The target is a non-specific serine/threonine protein kinase from Magnoliopsida, and the sequence shown may be one domain of it.

Target sequence: MGCSFSGLNALYGAMSWGGDVWINEDRFRILKQLGEGESASLYIVKEIATAAGEDDGGGGGGIAGKRRRHHHPHHTPSHGDGTYAMKKILIQSPEQLELVKEEIHVSSLFNHPNLLPLLDHSIIAVKGQQGGSWNYEAYVLFPVYLDGTMLDNAIAMHSRDEFFPTYTVLQIFRQLCSGLKHMHSFDPPYAHNDVKPGNILITHTKGQPPLAILTDFGSARPARKQIRSRSEALELQEWAAEHCSAPFRAPELWDCPSHADIDERTDIWSLGCTLYTIMYGMSPFEYAIGESGGSLQLAISNGEIKWPVGPETPYPDSLRLFIIWMLQPQPAMRPYIEDVIFHLDKLFAKLSNKPSHLVSSPTVPL

Starting binder, a 76-residue minibinder: MRRRDFKSKEERDRVFLHYIRRAEARELRRLRRRARRSGASREERRRAERALRRRFYAAYYALFDGDYERLYALLR

Predicted complex (target, then binder):
């Protein structure tokens, strides 16, 4: 599986019976294909009401005669009119099946407004393919968000020589920190391991700040790992090369010491790179991508951030220093998510120029 | 760290950041050598590293606030 779902990679898939798809007891009609990757397809679907004895005469019905009496709100919460995103995954080996099962399991652990929920899933055997031992399809249901990724939005702004206002950047970033804190607060903590703007969905509701939702838990796993040999260090590096996006990958995942304690703070590095990318439309080490991976690795290991040269930006020096603080090459000295949030809330209050007695009383980190 | 004149705020911040990171790396190496020599448990090592990290938070906060007099005092 070489595809990240943050970019909505997809492949053509055959629709099942009548143009409708079943996920467990619930029936969905495919309205549109959003994307297609190497082994997965992403669709917009609409839930079709089902009841005992109800005929599924699908495929032919217009609006007239539709049987939309009740959604199953406890099983598949709707975002409005019963429309969802559905991911179809082709599974062609036992190894692929275990990877899909693990991603579903991990995605099901999280319940937070800034993390994309897995609403439902099914894995079925595909009876029409008798070559090979392991032919399955997985169907995974999500809420639909159509206003693009943070990366799409940042690139669009940058292409116009525009910048998000500082307040907007901080509002989005605070939401990302909240979602990530949820994952890091598990016992044991979970790391996302692929935090980047391409894995952040943005949605707008008139009169409200943008909603930011972290997605793609295919690299998420228990964060803490003791490395006690060169073999283990190399194994970690190989895993990271396949699961963590290079411009956002923490230095300890590029060059892991033979004796190291890896933890959830790999995500803090990625978070710093993400803040930079929201601000400037590119990652802080992206200038090295056109060279060998060694050149990117060196820039990351040295913390050699390239700051934009050119038109004035609206961002205060304190925001740049905040990024530098998160991009600490020594993982033992890198802040935890709680420290990041504490400083972010101070920075946000200071930049808004408002005293706030409604900010929760701080637990002083020192 | 020695006082000097700087041509710009950007240069000063870069230099202070360099010194903070050098001090962090040095103190972490010293801490790990002591832990190894004393046979410190994993929990004792984690506690010591947490204390060291918190000590340097004051330096980063001073840098964020532009409080360079505090930085000179912290990085002596």
């Amino acid at each position: 599986m070489g595809c990240s779902f943050s970019g909505l990679n997809a492949l053509y898939g055959a629709m099942s019976w009548g143009g409708d798809v079943w996920i467990n007891e619930d029936r969905f009609r495919i309205l549109k294909q959003l994307g297609e990757g190497e082994s997965a397809s992403l669709y917009i679907v609409k839930e079709i009401a089902t009841a005992a004895g109800e005929d599924d005469g699908g495929g032919g019905g217009g609006i007239a005669g539709k049987r939309r009496r009740h959604h199953h709100p406890h099983h598949t919460p709707s975002h409005g009119d019963g429309t969802y995103a559905m991911k179809k995954i082709l599974i062609q080996s036992p190894e692929q099946l275990e990877l899909v099962k693990e991603e579903i399991h991990v995605s099901s652990l999280f319940n937070h407004p800034n993390l994309l929920p897995l609403l439902d899933h099914s894995i079925i055997a595909v009876k029409g393919q008798q070559g090979g031992s392991w032919n399955y399809e997985a169907y995974v249901l999500f809420p639909v968000y159509l206003d693009g990724t943070m990366l799409d939005n940042a690139i669009a702004m940058h292409s116009r020589d525009e910048f998000f206002p500082t307040y907007t950047v901080l509002q989005i970033f605070r939401q990302l920190c909240s979602g990530l804190k949820h994952m890091h607060s598990f016992d044991p903590p979970y790391a996302h391991n692929d935090v980047k703007p391409g894995n952040i969905l943005i949605t707008h509701t008139k009169g409200q700040p943008p909603l930011a939702i972290l997605t793609d838990f295919g690299s998420a796993r228990p964060a803490r790992k003791q490395i006690r040999s060169r073999s283990e260090a190399l194994e970690l590096q190989e895993w990271a090369a396949e699961h963590c996006s290079a411009p956002f990958r923490a230095p300890e995942l590029w060059d892991c010491p033979s004796h190291a304690d890896i933890d959830e703070r790999t995500d803090i590095w990625s978070l710093g790179c993400t803040l930079y990318t929201i601000m400037y439309g590119m990652s802080p080490f992206e200038y090295a991508i056109g060279e060998s991976g060694g050149s990117l690795q060196l820039a990351i290991s040295n913390g050699e951030i390239k700051w934009p040269v050119g038109p004035e930006t609206p961002y205060p020096d304190s925001l740049r220093l905040f990024i530098i603080w998160m991009l600490q090459p020594q993982p033992a000295m890198r802040p935890y998510i709680e420290d990041v949030i504490f400083h972010l809330d101070k920075l946000f209050a200071k930049l808004s120029n408002k005293p706030s007695h409604l900010v929760s009383s701080p637990t002083v980190p020192l | 760290m020695r006082r000097r004149d700087f041509k710009s705020k950007e240069e000063r911040d870069r230099v202070f950041l360099h010194y903070i990171r050098r001090a962090e790396a040095r103190e972490l190496r010293r801490l790990r050598r002591r832990a190894r020599r004393s046979g410190a448990s994993r929990e004792e090592r984690r506690r010591a590293e947490r204390a060291l990290r918190r000590r340097f938070y004051a330096a980063y906060y001073a840098l964020f606030d532009g409080d360079y007099e505090r930085l000179y005092a912290l990085l002596r």

Everything said here about structure and binding came from computation, and none of it was measured.

## Design 1: R53N

Checked R53N in silico; it looked like a large binder upgrade, and it became the incumbent. Binder position 53 is on helix 2. The original arginine packed on the target's M333 and Y336, but its positive charge also sat close to another, the target's R265. The asparagine touched the same neighborhood only lightly, so heavier packing can't account for the predicted gain. A likelier reason is that a neutral, polar side chain removed the repulsion from R265 while remaining at ease among polar groups.

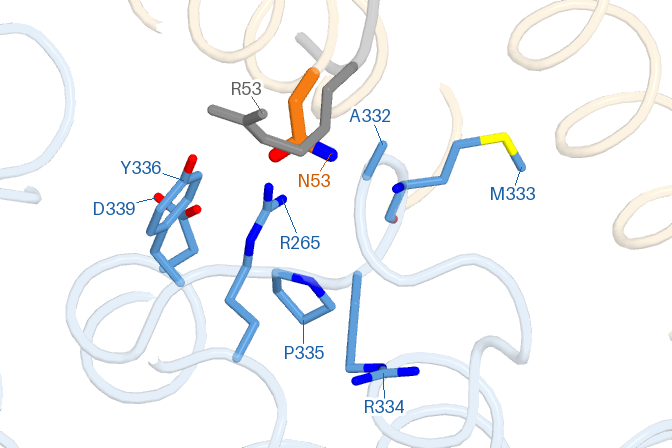
Close-up of R53N near the target's R265, M333 and Y336, with the old side chain in gray, the new one in orange and the target's residues in blue. Throughout, dashed lines are the polar contacts of just the one model drawn; the discussion ignores those that don't recur across predictions.

## Design 2: Y61N

Annotation for Y61N: predicted to be affinity-reducing, so the incumbent stayed. Y61, on the binder's helix 2, packed its ring on the target's F342 and H343. The asparagine made hydrogen bonds to H343 and K346 instead. The binder also shifted in its modelled pose, and its Y57 no longer packed on the target's W325. The loss of aromatic surface beside F342 and H343 probably cost more than the new polar contacts returned.

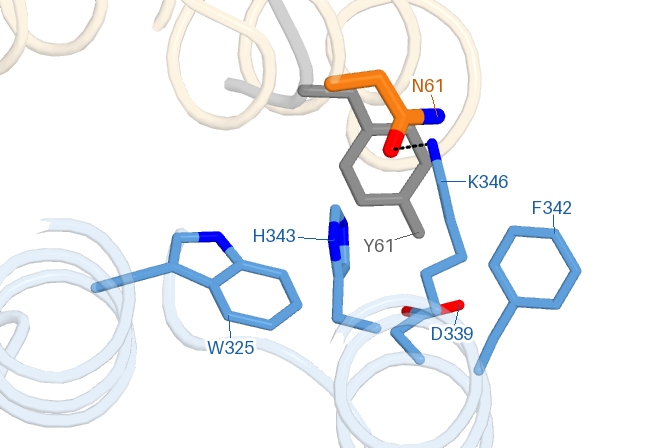
Close-up of Y61N beside the target's F342, H343 and K346.

## Design 3: E24W/L63M

With E24W/L63M, the overall complex was predicted to be far more loosely bound, and the incumbent was kept. E24, on helix 1, packed on the target's M333. Its tryptophan replacement reached more of the target, packing on W325, Q328 and M333. On helix 2, L63 had only brushed the target's L321, and the methionine made no steady contact at all.

Judged by position 24 alone, this should have helped. However, the pose shifted, and the binder's R21 lost its hydrogen bond to the backbone of the target's I324. Perhaps the bulky tryptophan fitted only by disturbing its neighbors, but the two swaps were not separated.

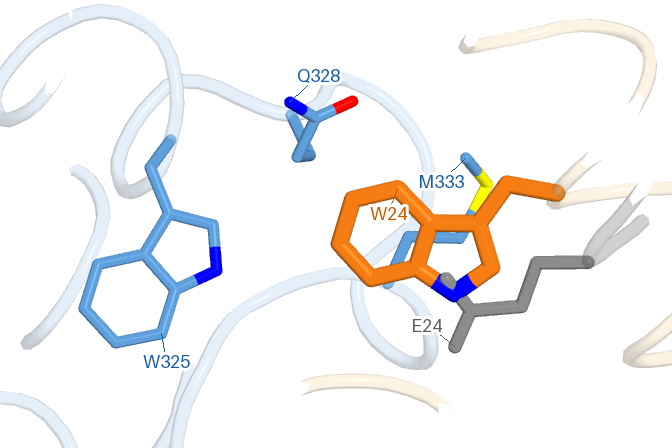
Close-up of E24W near the target's W325, Q328 and M333.

## Design 4: A25W/D65Y

Checked A25W/D65Y in silico; it looked like a much weaker binder, and the incumbent stayed. The small A25 on helix 1 packed on the target's M333. D65, on helix 2, formed a salt bridge with the target's K350. With both replaced, the model could not settle on a reliable placement, so there are no new contacts to interpret. Tyrosine carries no negative charge to pair with K350, which may have contributed, but the much larger side chain at position 25 could equally be to blame.

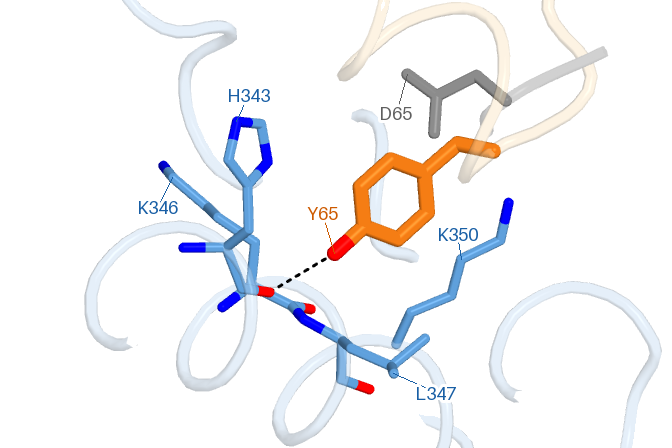
Close-up of D65Y near the target's K346 and K350.

## Design 5: E10R

Annotation for E10R: predicted to be affinity-neutral, so the incumbent was not replaced. Position 10 is on the binder's helix 1, where the glutamate came only lightly near the target's R320. The arginine packed on R320 but also brought a second positive charge close to it. Added contact and added repulsion may have roughly cancelled out.

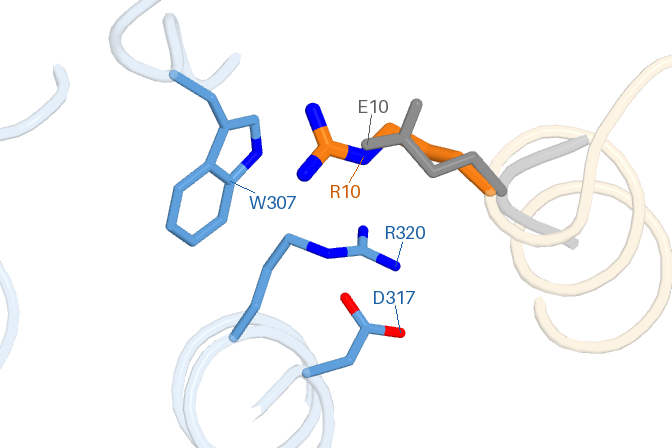
Close-up of E10R near the target's D317 and R320.

## Design 6: N53I/R54Y

With N53I/R54Y, the overall complex was predicted to be far more loosely bound, and the incumbent held its place. Both positions are on helix 2. N53 lightly touched a group of target residues running from A332 to Y336, along with R265 and D339, while R54 only grazed V364. The model gave no dependable pose for the pair, so the contacts can't show what failed. Isoleucine is as uncharged as asparagine but cannot hydrogen-bond through its side chain, which may matter in this partly polar setting. The change at R54 remains an equally open explanation.

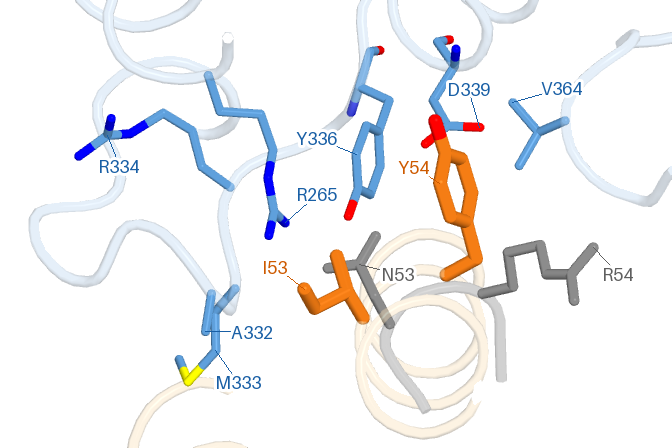
Close-up of N53I/R54Y laid onto the earlier design's pose, near the target's R265, M333, Y336 and V364.

## Design 7: Y57F

Checked Y57F in silico; it looked like a wash, and the incumbent was retained. Y57, on helix 2, packed on the target's W325 and D339 and also made a hydrogen bond to D339. Phenylalanine is the same ring without the hydroxyl. It kept the packing and lost the hydrogen bond. The ring therefore seems to do most of the work here, with the hydroxyl adding little to predicted binding.

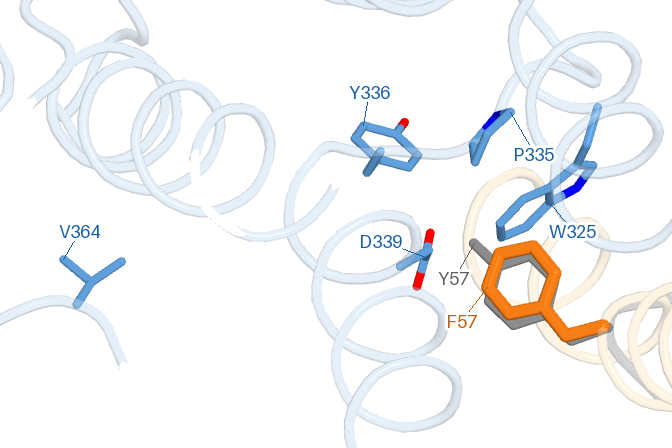
Close-up of Y57F against the target's W325 and D339.

## Design 8: Y60F/D65Y

Annotation for Y60F/D65Y: predicted to be strongly affinity-reducing, so the incumbent stayed. Y60, on helix 2, packed on the target's W325, and D65 held its salt bridge with K350. Once again, no trustworthy pose emerged. Phenylalanine keeps the aromatic ring at position 60, so losing the negative charge at position 65 is a reasonable suspect. D65Y was also present in the earlier failure with A25W, but it was never tried alone.

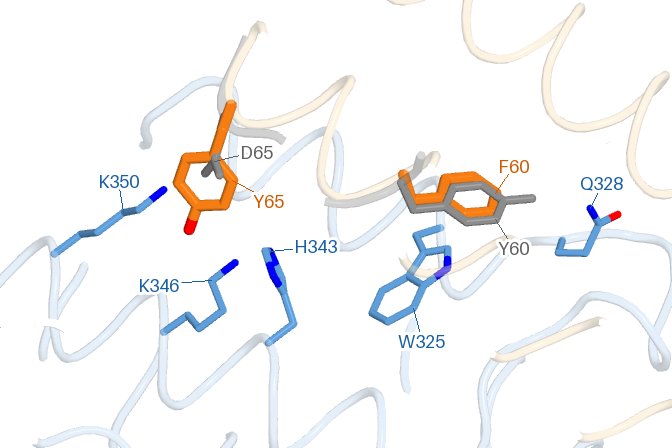
Close-up of Y60F/D65Y laid onto the earlier design's pose, near the target's W325, Q328 and K350.

## Design 9: R42D/Y60W

With R42D/Y60W, the overall complex was predicted to be far more tightly bound, and this design became the new incumbent. Both swaps are on helix 2. R42 had packed on and hydrogen-bonded to the target's Q226. The aspartate kept a hydrogen bond to Q226 and added a salt bridge with the target's R228. At position 60, the tyrosine had packed on W325, while the larger tryptophan covered I324, W325 and Q328.

Nearby, the binder's R45 gained a salt bridge with the target's D261. A better charge match and a broader aromatic surface both plausibly helped, though their shares can't be divided.

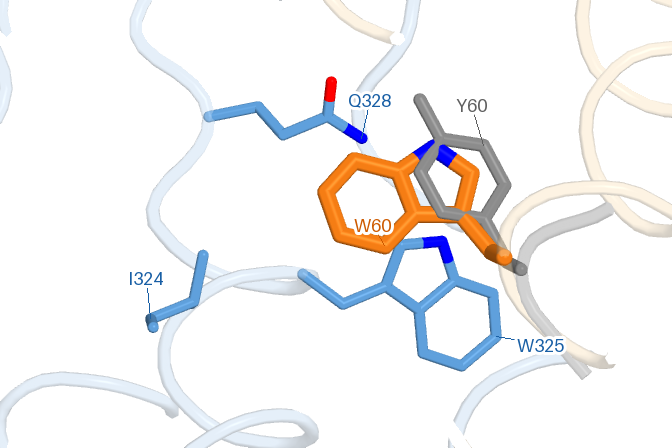
Close-up of Y60W against the target's I324, W325 and Q328.

## Design 10: E24V/L28I

Checked E24V/L28I in silico; it looked like a severe binder downgrade, and the incumbent stayed. Both positions are on helix 1. E24 packed on the target's M333, which the shorter valine only grazed. L28 packed on Q330 and A332, while the isoleucine kept A332 alone. The binder's N53 and F56 also stopped packing on M333, even though R54 gained a salt bridge with the target's D339. Thinner coverage around M333 probably outweighed that gain, but neither swap was tested by itself.

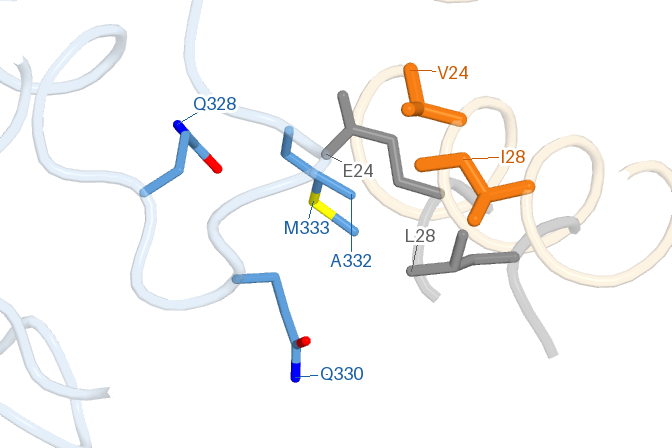
Close-up of E24V/L28I near the target's Q330, A332 and M333.

## Design 11: N53A/Y61R

Annotation for N53A/Y61R: predicted to be strongly affinity-reducing, leaving the incumbent in place. In this incumbent, N53 packed on the target's M333, and its side chain hydrogen-bonded to the backbone of R334. Alanine can't make that bond, and it only grazed Y336. Y61 had been a light neighbor of the target's H343 and K346. The arginine packed on K346 but put two positive charges together. Either the lost hydrogen bond or the new repulsion could have done the damage.

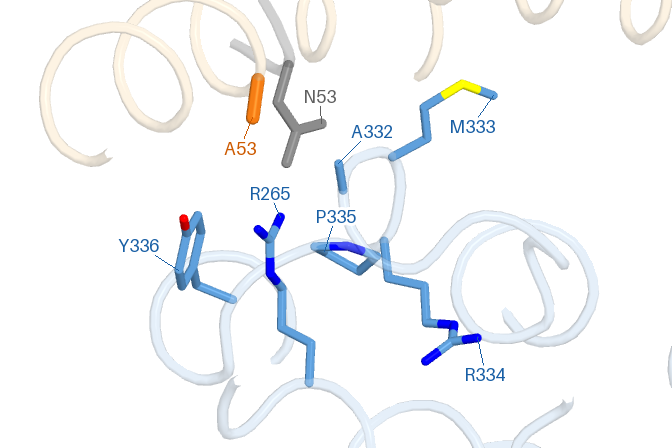
Close-up of N53A near the target's M333, R334 and Y336.

## Design 12: E10R/Y61N

With E10R/Y61N, the overall complex was predicted to be more tightly bound, and the design became the incumbent. On helix 1, E10 had made no steady contact, and R10 sat near the like-charged R320 of the target. On helix 2, both Y61 and N61 touched H343 and K346 only lightly. Unlike in the earlier Y61N test, there was no firm aromatic packing here to lose.

The direct contacts don't explain the gain. Elsewhere, the binder's N53 hydrogen-bonded to the backbone of the target's M333 and R54 formed a salt bridge with D339, while K9 and D13 lost theirs with D317 and R320.

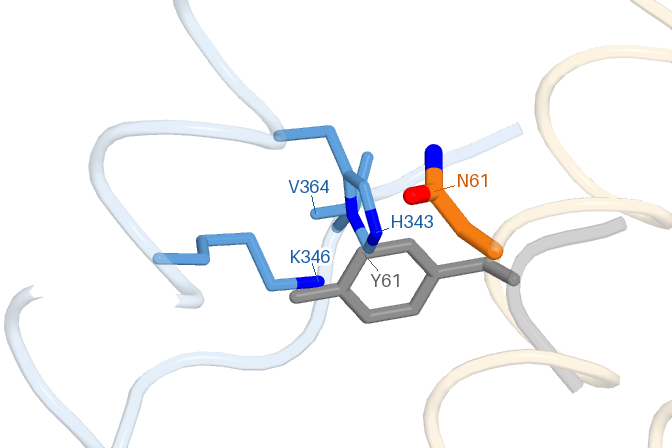
Close-up of Y61N near the target's H343 and K346.

## Design 13: D13N

Checked D13N in silico; it looked like a wash, so the incumbent stayed. D13, on helix 1, sat near the target's D317, a pairing of like charges. The neutral asparagine removed that clash but made no steady contact of its own. The pose also shifted: the binder's A25 packed on M333, while L17 lost its packing on I324 and D42 its salt bridge with R228. Relief in one place may have been offset by losses in others.

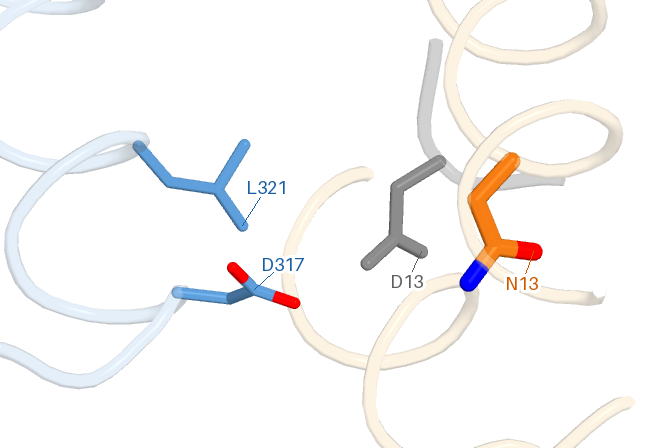
Close-up of D13N near the target's D317 and L321.

## Design 14: F64M

Annotation for F64M: predicted to be affinity-reducing, and the incumbent was kept. F64, on helix 2, packed on the target's L321, W325 and H343. The methionine held on to L321 alone. The pose shifted too, and D42 lost its salt bridge with the target's R228. Methionine is greasy but has no ring, so it was probably a poorer partner for the aromatic W325 and H343.

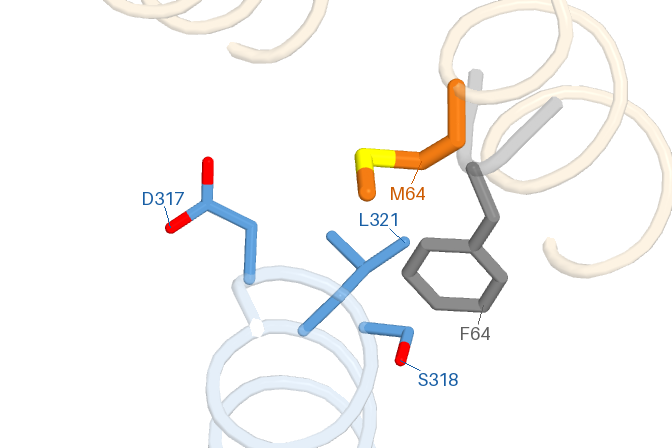
Close-up of F64M near the target's D317, S318 and L321, with the old binder laid onto the new pose.

## The best design and what the target wants

The best design was the one that added E10R/Y61N. It differs from the start by E10R, R42D, R53N, Y60W and Y61N, and was predicted to bind far better.

Final binder sequence: MRRRDFKSKRERDRVFLHYIRRAEARELRRLRRRARRSGASDEERRRAERALNRRFYAAWNALFDGDYERLYALLR

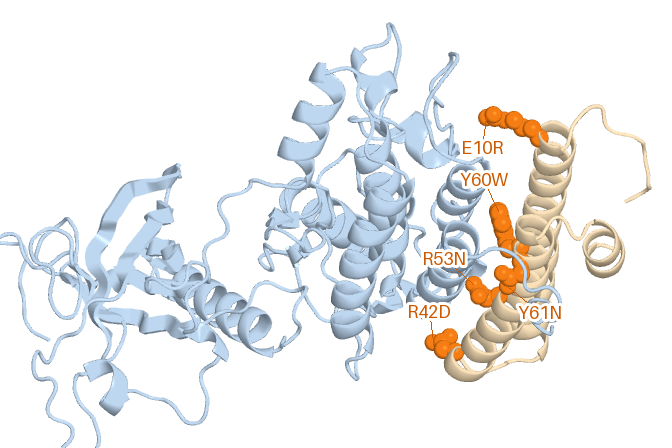
The whole final complex, with the target in pale blue, the binder in pale orange and the changed side chains as orange spheres.

The predictions favor a greasy, aromatic core on helix 2. F64 and a ring at position 57 lie against the target's W325, and tryptophan at position 60 looks promising, although it arrived together with R42D. On helix 1, L17 and L28 add greasy contacts with the target's I324 and A332. E24 is best left alone, since both replacements came in designs that fell far behind, each with a second swap.

Around that core, charges should be matched. The predictions favor acids at positions 42 and 65, facing the target's R228 and its K346 and K350, and arginines at 45, 46 and 54, near D261 and D339. Position 53 suits asparagine: arginine was clearly poorer, and isoleucine and alanine also did badly, though only in pairs.

Positions 10 and 13 look tolerant. Position 61 depends on its surroundings, as asparagine hurt when it replaced a well-packed tyrosine but was carried in a better design when the tyrosine was barely engaged. The main things to avoid are positive charge beside R265, loss of the ring at position 64, and, more tentatively, loss of the acid at position 65.